Q: How does an antibody grip a helical surface where greasy side chains sit among charges of both signs? The target is a coiled coil domain-containing protein from Acidobacteriota.

Target sequence: MFEKRKAYESNLEAQLAMWKADIDVLRAKAGRAEVSAKVQYDKTIDSLERTHAEAGQRLHSLQEAGDETWESLKTGTEKAWTELRDLFHHSRGKH

Starting antibody Fv: VH: EVQLLESGGGLVQPGGSLRLSCAASGFPFDKRLMNWVRQAPGKGLEWVSSILFDDGNTYYADSLKGRFTISRDNSKNTLYLQMNSLRAEDTAVYYCARNQMMALDIWGQGTLVTVSS VL: QSVLTQPPSASGTPGQRVTISCTGTSSDIGYDDDVSWYQQLPGTAPKLLIYGNDERASGVPNRFSGSKSGTSASLAISGLRSEDFADYYCGTSEFFDFIWVFGGGTRLEIK

Here is the predicted structure of the unmutated complex.
């Protein structure tokens, strides 16, 4: 239980860090974008950063939870990860 | 501008060891996950290992049986693969590759490792 | 165990459209797993074509497109050109892991 729980949380933490690094790439790209595209990039990146921060808060709550609460928080945490991933798909240059 | 350059390949006898290097330039190396992927002559791509931002988080293909160690030196922008107890089936071109946006978006040119008597 | 199956070869004539399939078991290509596609010209390193199931990498012509449905992914190449002669690989990384699995590769010939 705790061994699998710790591995699961560690993988989520690593995924979150990887997405943060990808958001930083998008921000640097937006800083070099043509004026006509910059507004759209800025709005998209703001949304990604807010969603990433929310996912981080959910992971923190998951990591502090007792075993019974952990199971109930897991589903909401996975939903937040799915939402962030979907935002990335929509933001990576889809027309 | 973004480049990865592998080195350290060569001919080695079965049971021997070899250390591969991958020099990175043109991007913040310490902020990217890195991979080794190999390709035996005439064969397809086979993932070997991944490393996160430091040596504390490493992942390996089951087929390696603990013979390989991935590491990185972020101060030198360099990725490494230590290969021990080499076998004939380890003969391949070894590529390093950067992970970005859940894909291997930049690859080096590869370095050939030949394991033969 | 984890295996991505691609046809070993495909062919077409200039101007035609070809599709290359990539099929996994339910554990390899699930709803949450992104598929990427790589082109390897003879004697060269692989090059990313498609990421995120259907996003083109920078500099990749729009005649390359990707899609995913269930446990299957497809790379479509329209308007075939002689320079499209290459091996094409699909690859996935699991949602909670940083491990990779590649398909066996498809040799595309333009006749």
């Amino acid at each position: 239980m705790f061994e699998k729980r710790k591995a699961y949380e560690s993988n989520l933490e690593a995924q979150l860090a990887m997405w943060k690094a990808d958001i930083d790439v998008l921000r640097a790209k937006a800083g070099r974008a043509e004026v006509s595209a910059k507004v759209q990039y800025d709005k998209t990146i703001d949304s990604l950063e807010r969603t990433h921060a929310e996912a981080g808060q959910r992971l923190h709550s998951l990591q502090e939870a007792g075993d019974e609460t952990w199971e109930s928080l897991k589903t909401g945490t996975e939903k937040a990860w799915t939402e962030l991933r979907d935002l990335f798909h929509h933001s990576r240059g889809k027309h | 501008e973004v480049q990865l350059l592998e080195s350290g390949g060569g001919l080695v006898q079965p049971g021997g060891s070899l250390r591969l290097s991958c020099a990175a330039s043109g991007f913040p190396f310490d902020k990217r996950l890195m991979n080794w992927v190999r390709q035996a002559p005439g064969k397809g791509l086979e993932w070997v290992s991944s490393i996160l931002f430091d040596d504390g988080n490493t992942y390996y293909a089951d087929s390696l049986k603990g013979r390989f160690t991935i590491s990185r030196d972020n101060s030198k922008n360099t990725l490494y693969l230590q290969m021990n107890s080499l076998r004939a089936e380890d003969t391949a071109v070894y590529y390093c590759a950067r992970n970005q946006m859940m894909a291997l978006d930049i690859w080096g040119q590869g370095t050939l490792v030949t394991v033969s008597s | 165990q984890s295996v991505l199956t691609q046809p070993p070869s495909a062919s077409g004539t200039p101007g035609q459209r070809v599709t290359i399939s990539c099929t996994g078991t339910s554990s390899d290509i699930g709803y949450d797993d992104d598929v990427s596609w790589y082109q390897q010209l003879p004697g060269t390193a692989p090059k990313l074509l498609i990421y995120g199931n259907d996003e083109r990498a920078s500099g990749v012509p729009n005649r390359f497109s990707g899609s995913k449905s269930g446990t299957s992914a497809s790379l479509a190449i329209s308007g075939l050109r002689s320079e499209d002669f290459a091996d094409y690989y699909c690859g996935t990384s699991e949602f909670f892991d940083f491990i990779w699995v590649f398909g066996g590769g498809t040799r595309l010939e333009i006749k």

A: It must cover the hydrophobic patches while giving buried charges a partner. All structures and binding outcomes here come from a prediction model, not from measurement. H: and L: mark the heavy and light chains, numbered sequentially, and target residues have no prefix.

Q: What does L:S93R do in CDR-L3?

A: Predicted binding is about the same. Serine has no steady contact, while arginine hydrogen-bonds to Gln15 and rests against Met18. These contacts bring no clear gain, so the starting design remains the incumbent, the best so far.

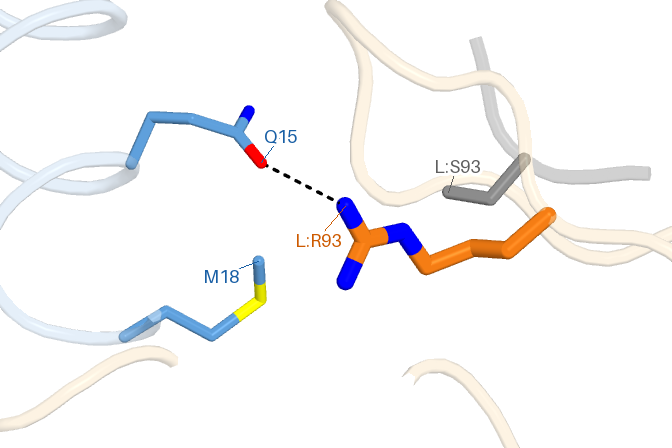
L:S93R near Gln15 and Met18, with the old side chain gray, the new one orange and target residues blue. Here and below, any dashes link polar atoms that lie close in one sampled model; the text follows the consensus of the predictions, so the two can differ.

Q: And H:M101F, in CDR-H3?

A: It is predicted to strengthen binding and is kept. Phenylalanine preserves methionine's backbone hydrogen bond to Asp22 and its packing against Asp22, Leu26 and Arg92, and also reaches Val25 and Phe88. The broad ring probably covers this largely hydrophobic patch more fully.

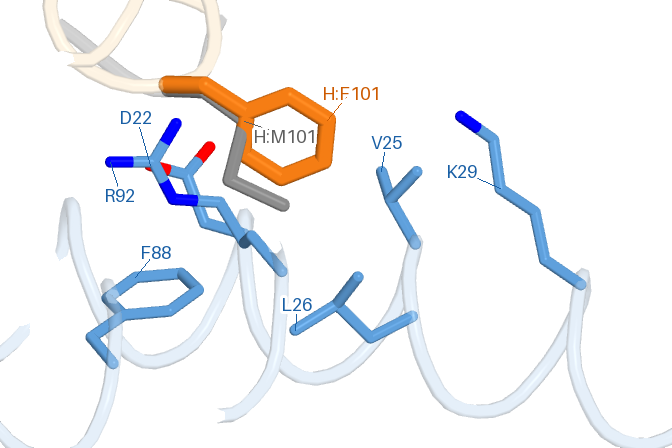
H:M101F with Asp22, Val25, Leu26, Phe88 and Arg92.

Q: What about H:L33I in CDR-H1 together with H:F101P?

A: Predicted binding is far weaker. H:Leu33 lies on Met18 and H:Phe101 bonds to Asp22, but the variant cannot be placed reliably. Proline restricts the backbone and lacks an amide hydrogen, while isoleucine branches nearer the backbone than leucine; either could be responsible.

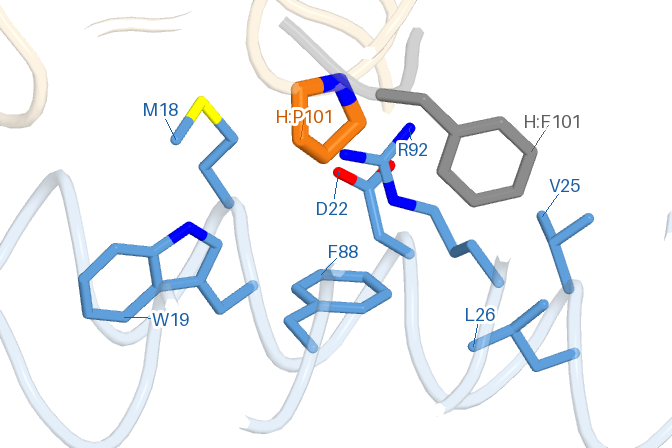
H:F101P overlaid on the incumbent's pose, near Asp22, Val25 and Leu26.

Q: What happens with L:F95G in CDR-L3?

A: Expected affinity hardly changes, and the incumbent stays. Glycine gives up a backbone hydrogen bond to Gln15 and packing against Trp19, Trp81 and Arg85, while L:Phe96 picks up Gln15. The lost ring apparently contributes less than its contacts suggest.

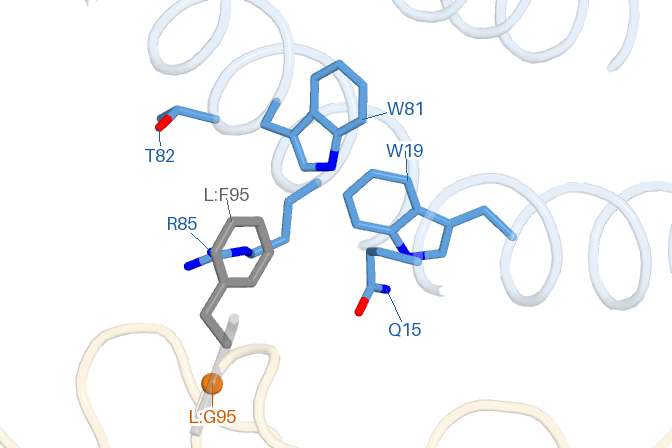
L:F95G with Gln15, Trp19, Trp81 and Arg85.

Q: How do H:K31F and H:R32K fare together in CDR-H1?

A: This variant is much less likely to bind, by the model. H:Lys31 only grazes Ala21, whereas H:Arg32 forms a salt bridge with Asp22; after the mutations, no dependable pose emerges. Lysine may miss arginine's geometry despite sharing its charge, though the new phenylalanine could also be at fault.

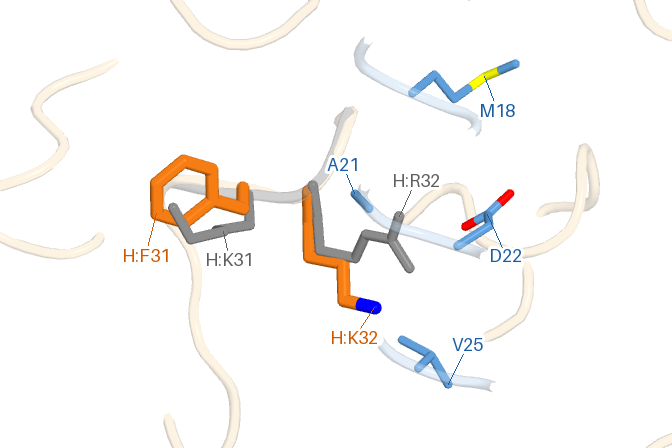
H:K31F and H:R32K overlaid on the incumbent's pose, near Ala21 and Asp22.

Q: What about L:Y31E in CDR-L1 with L:E55D in CDR-L2?

A: The pair is expected to enhance affinity, and both carry forward. L:Asp55 trades glutamate's contact with Gly93 for a salt bridge to Arg92. L:Glu31 brushes Arg85 where tyrosine had no steady partner, and L:Asp32 gains packing against Thr82. Well-placed acids plausibly suit this basic stretch, but neither mutation can take sole credit.

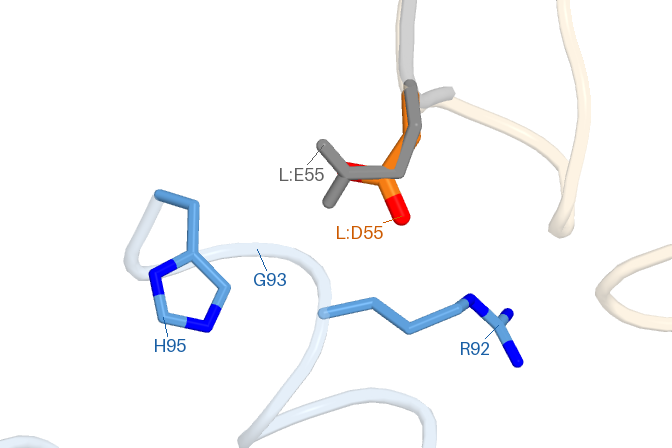
L:E55D with Arg92, Gly93 and His95.

Q: And H:F101L combined with L:E31R?

A: It scores about level with the incumbent and is not kept. Leucine retains the Asp22, Val25 and Leu26 contacts but loses Arg92. L:Arg31 skims Thr82 instead of Arg85, and other light-chain contacts with Glu78, Thr82 and His89 disappear. Unless the mutations offset each other, the charge at light-chain position 31 seems to matter little.

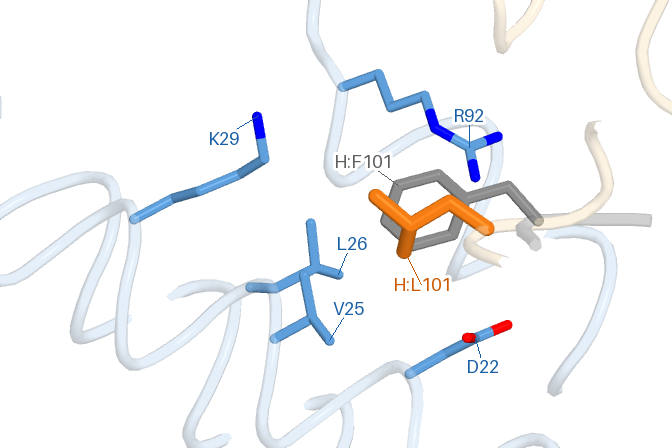
H:F101L with Asp22, Val25, Leu26 and Arg92.

Q: What follows from L:D34Q in CDR-L1 plus L:D55Y?

A: They are predicted to weaken binding. L:Asp34 forms salt bridges with Arg85 and Arg92, and L:Asp55 with Arg92. Glutamine merely grazes those arginines and His89, tyrosine leans on Arg92 and Gly93, and L:Asp32 loses its Thr82 packing. Lost charge pairing is the likely cost.

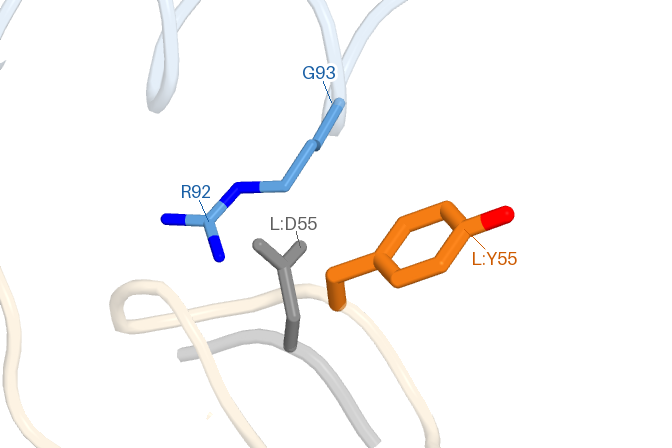
L:D55Y with Arg92 and Gly93.

Q: How does L:D32S, also in CDR-L1, compare?

A: Predicted binding is essentially unchanged, so aspartate stays. It hydrogen-bonds to Thr82 and, through its backbone, to Arg85, while serine simply rests against Arg85. Contacts elsewhere with Met18, Glu78 and His89 also go. The contacts do not explain why this costs so little.

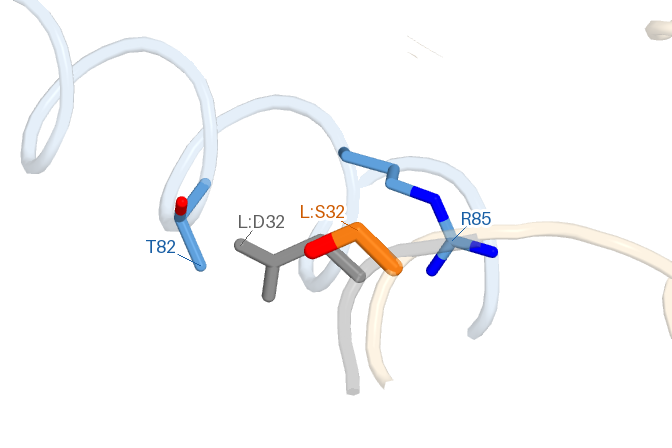
L:D32S with Thr82 and Arg85.

Q: What does H:R32Y do?

A: It is expected to reduce affinity sharply. Arginine pairs with Asp22, and with tyrosine the model finds no convincing placement. A neutral ring presumably cannot replace that salt bridge.

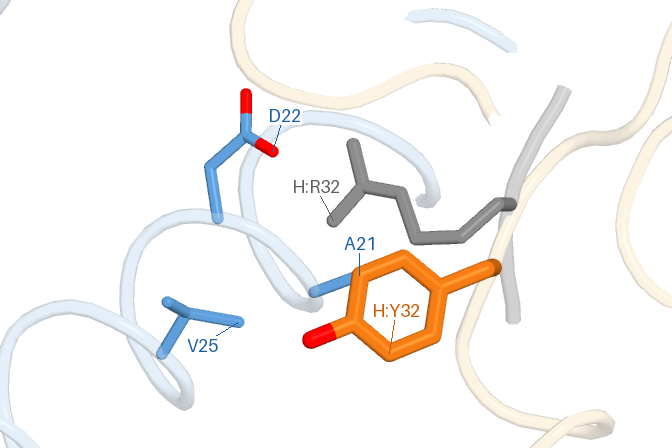
H:R32Y with Ala21, Asp22 and Val25.

Q: And H:F101Y with L:F98L in CDR-L3?

A: The variant scores far below the incumbent. H:Phe101 covers Val25 and Leu26, and L:Phe98 covers Ala14 and Gln15, but their replacements leave the pose uncertain. A hydroxyl may be unwelcome in the hydrophobic patch, or leucine may fit its site poorly; the effects cannot be separated.

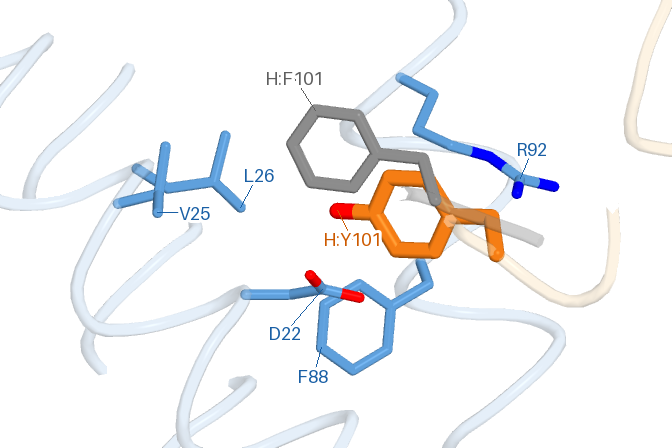
H:F101Y with Asp22, Val25, Leu26, Phe88 and Arg92.

Q: What about H:L33K?

A: By the model, it is far less likely to bind. Leucine sits against Met18, whereas the lysine variant has no trustworthy pose. Placing a charge against that nonpolar side chain is probably costly.

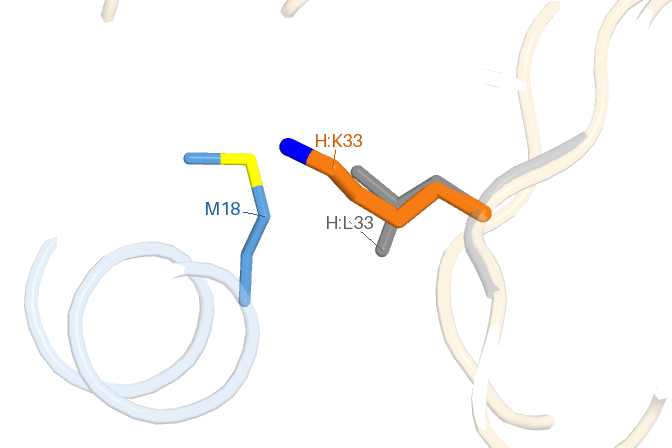
H:L33K overlaid on the incumbent's pose, beside Met18.

Q: How does L:E31D fare?

A: Expected affinity stays about the same, and glutamate remains. Either acid only brushes Arg85, consistent with a tolerant edge position. A new hydrogen bond from L:Asn53 to His89 brings no evident benefit.

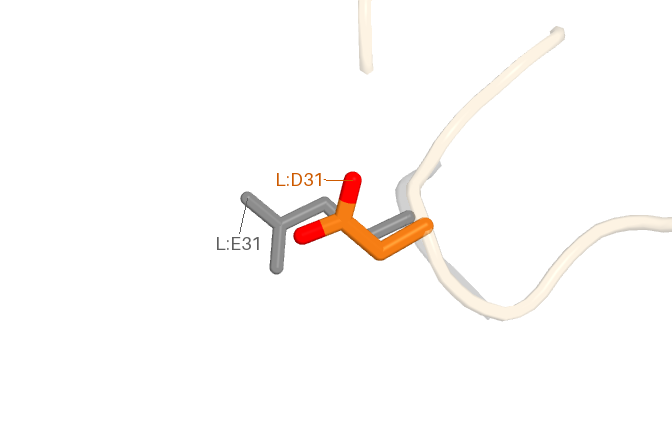
L:E31D, with no target residue near enough to draw.

Q: What happens with L:F95L?

A: Predicted binding is stronger, making this the incumbent. Leucine keeps the packing against Trp19, Trp81, Thr82 and Arg85, without the backbone bond to Gln15. H:Met102 shifts from Met18 to Trp19, while H:Phe101 loses Arg92 and L:Asp32 its Thr82 packing. Since glycine roughly matches phenylalanine here, the ring's bulk may cancel its benefit, whereas leucine may pack more comfortably.

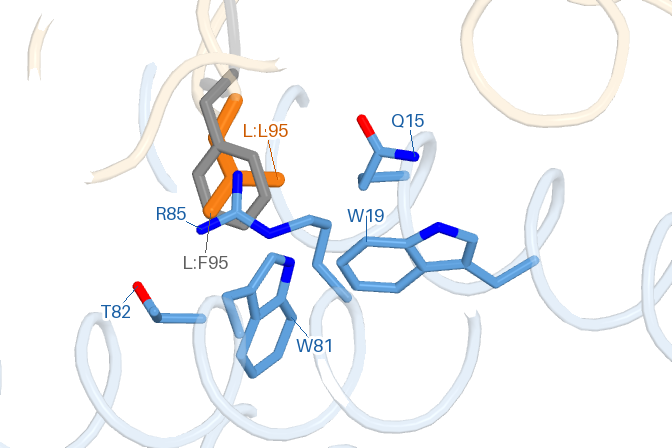
L:F95L with Gln15, Trp19, Trp81, Thr82 and Arg85.

Q: And H:N99D in CDR-H3?

A: This mutation is predicted to weaken binding. Both residues lie against Met18, which H:Arg32 now touches too, so the contacts offer no explanation. One possibility is the cost of stripping water from a charge beside methionine.

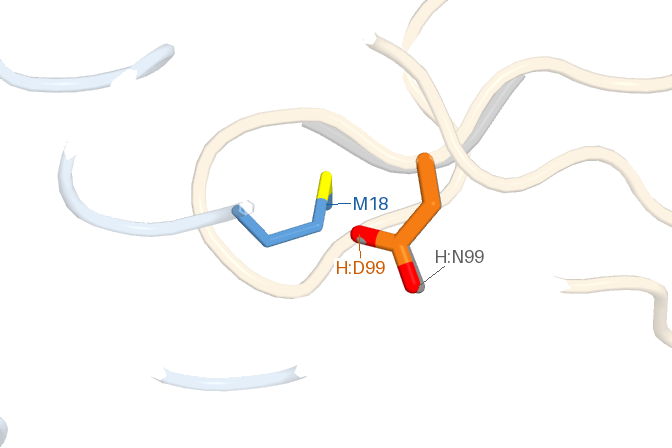
H:N99D with Met18.

Q: What does H:R32L do?

A: Predicted binding is much weaker. Arginine hydrogen-bonds to the Ala21 backbone and pairs with Asp22. Leucine's side chain can do neither, which probably explains why the variant has no settled pose.

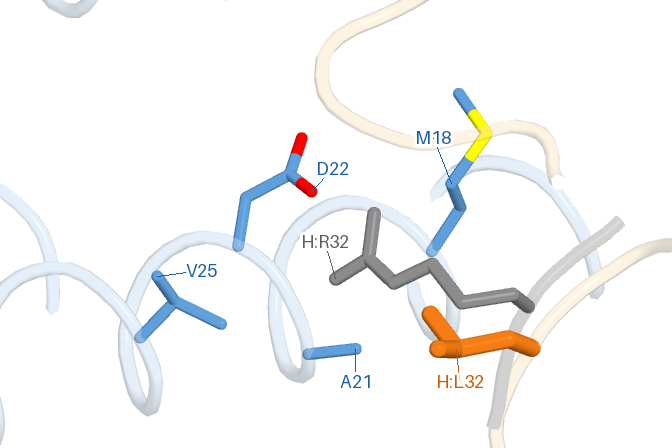
H:R32L with Met18, Ala21, Asp22 and Val25.

Q: How about L:F98M?

A: It scores above the incumbent and replaces it. Methionine keeps phenylalanine's contacts with Asn11 and Ala14 and reaches Met18 instead of Gln15, perhaps because a flexible chain follows the helix better. Elsewhere, H:Phe101 and L:Asp34 regain Arg92 and L:Asp32 packs against Thr82 again, while H:Arg32 loses its Ala21 packing and H:Tyr59 its hydrogen bond to Asn11.

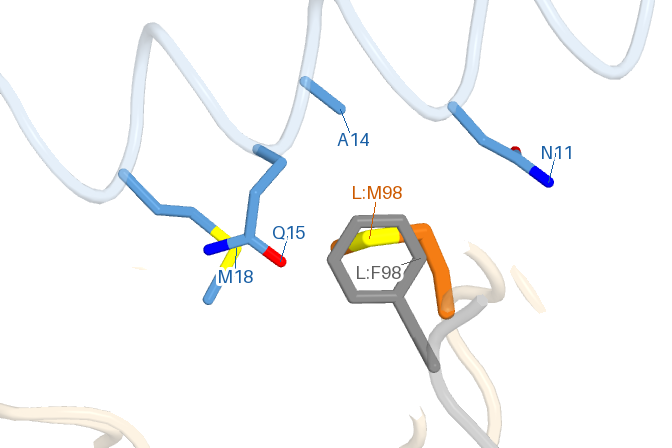
L:F98M with Asn11, Ala14, Gln15 and Met18.

Q: And H:D55N in CDR-H2 together with L:S93R?

A: Together they are expected to enhance affinity, and both are kept. Unlike serine, L:Arg93 hydrogen-bonds to Gln15, while L:Asp34 loses packing against Arg85. Neither H:Asp55 nor H:Asn55 steadily touches the target. Because L:S93R alone changes little in the starting design, the gain could reflect the removed charge, the altered surroundings or the combination.

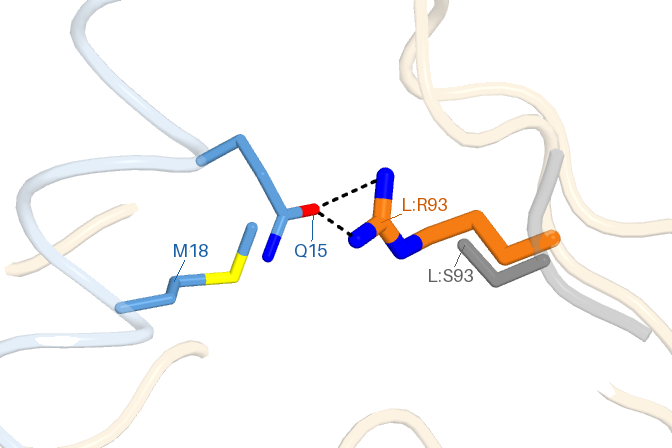
L:S93R with Gln15 and Met18.

Q: Which design is best overall?

A: This latest variant, whose predicted binding is far stronger than the starting design's, with a confidently modelled interface. It carries H:D55N, H:M101F, L:Y31E, L:E55D, L:S93R, L:F95L and L:F98M.

Final sequence: VH: EVQLLESGGGLVQPGGSLRLSCAASGFPFDKRLMNWVRQAPGKGLEWVSSILFDNGNTYYADSLKGRFTISRDNSKNTLYLQMNSLRAEDTAVYYCARNQFMALDIWGQGTLVTVSS VL: QSVLTQPPSASGTPGQRVTISCTGTSSDIGEDDDVSWYQQLPGTAPKLLIYGNDDRASGVPNRFSGSKSGTSASLAISGLRSEDFADYYCGTRELFDMIWVFGGGTRLEIK

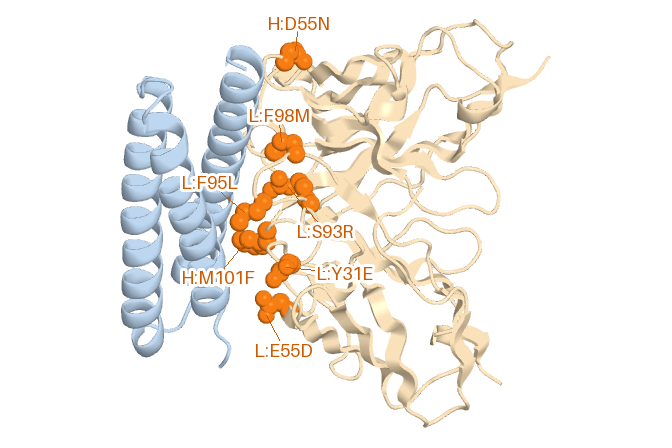
The final complex, with the target pale blue, the binder pale orange and side chains that differ from the start as orange spheres.

Q: What does this target want from a binder?

A: The predictions favor hydrophobic packing flanked by matched charges. H:Arg32 pairs with Asp22, while the acids L:Asp34 and L:Asp55 meet Arg85 and Arg92. The nonpolar surface suits H:Phe101 over Val25 and Leu26, H:Leu33 and flexible L:Met98 against Met18, and medium-sized L:Leu95 against Trp19 and Trp81. L:Arg93 adds a hydrogen bond to Gln15 of uncertain individual value, and light-chain positions 31 and 32 appear tolerant.

The predictions argue against replacing H:Arg32, removing the L:Asp34 and L:Asp55 charges together, or putting lysine at heavy-chain position 33 or aspartate at 99, both beside Met18. Proline and tyrosine at heavy-chain position 101 also warrant caution, although each appears only alongside another mutation.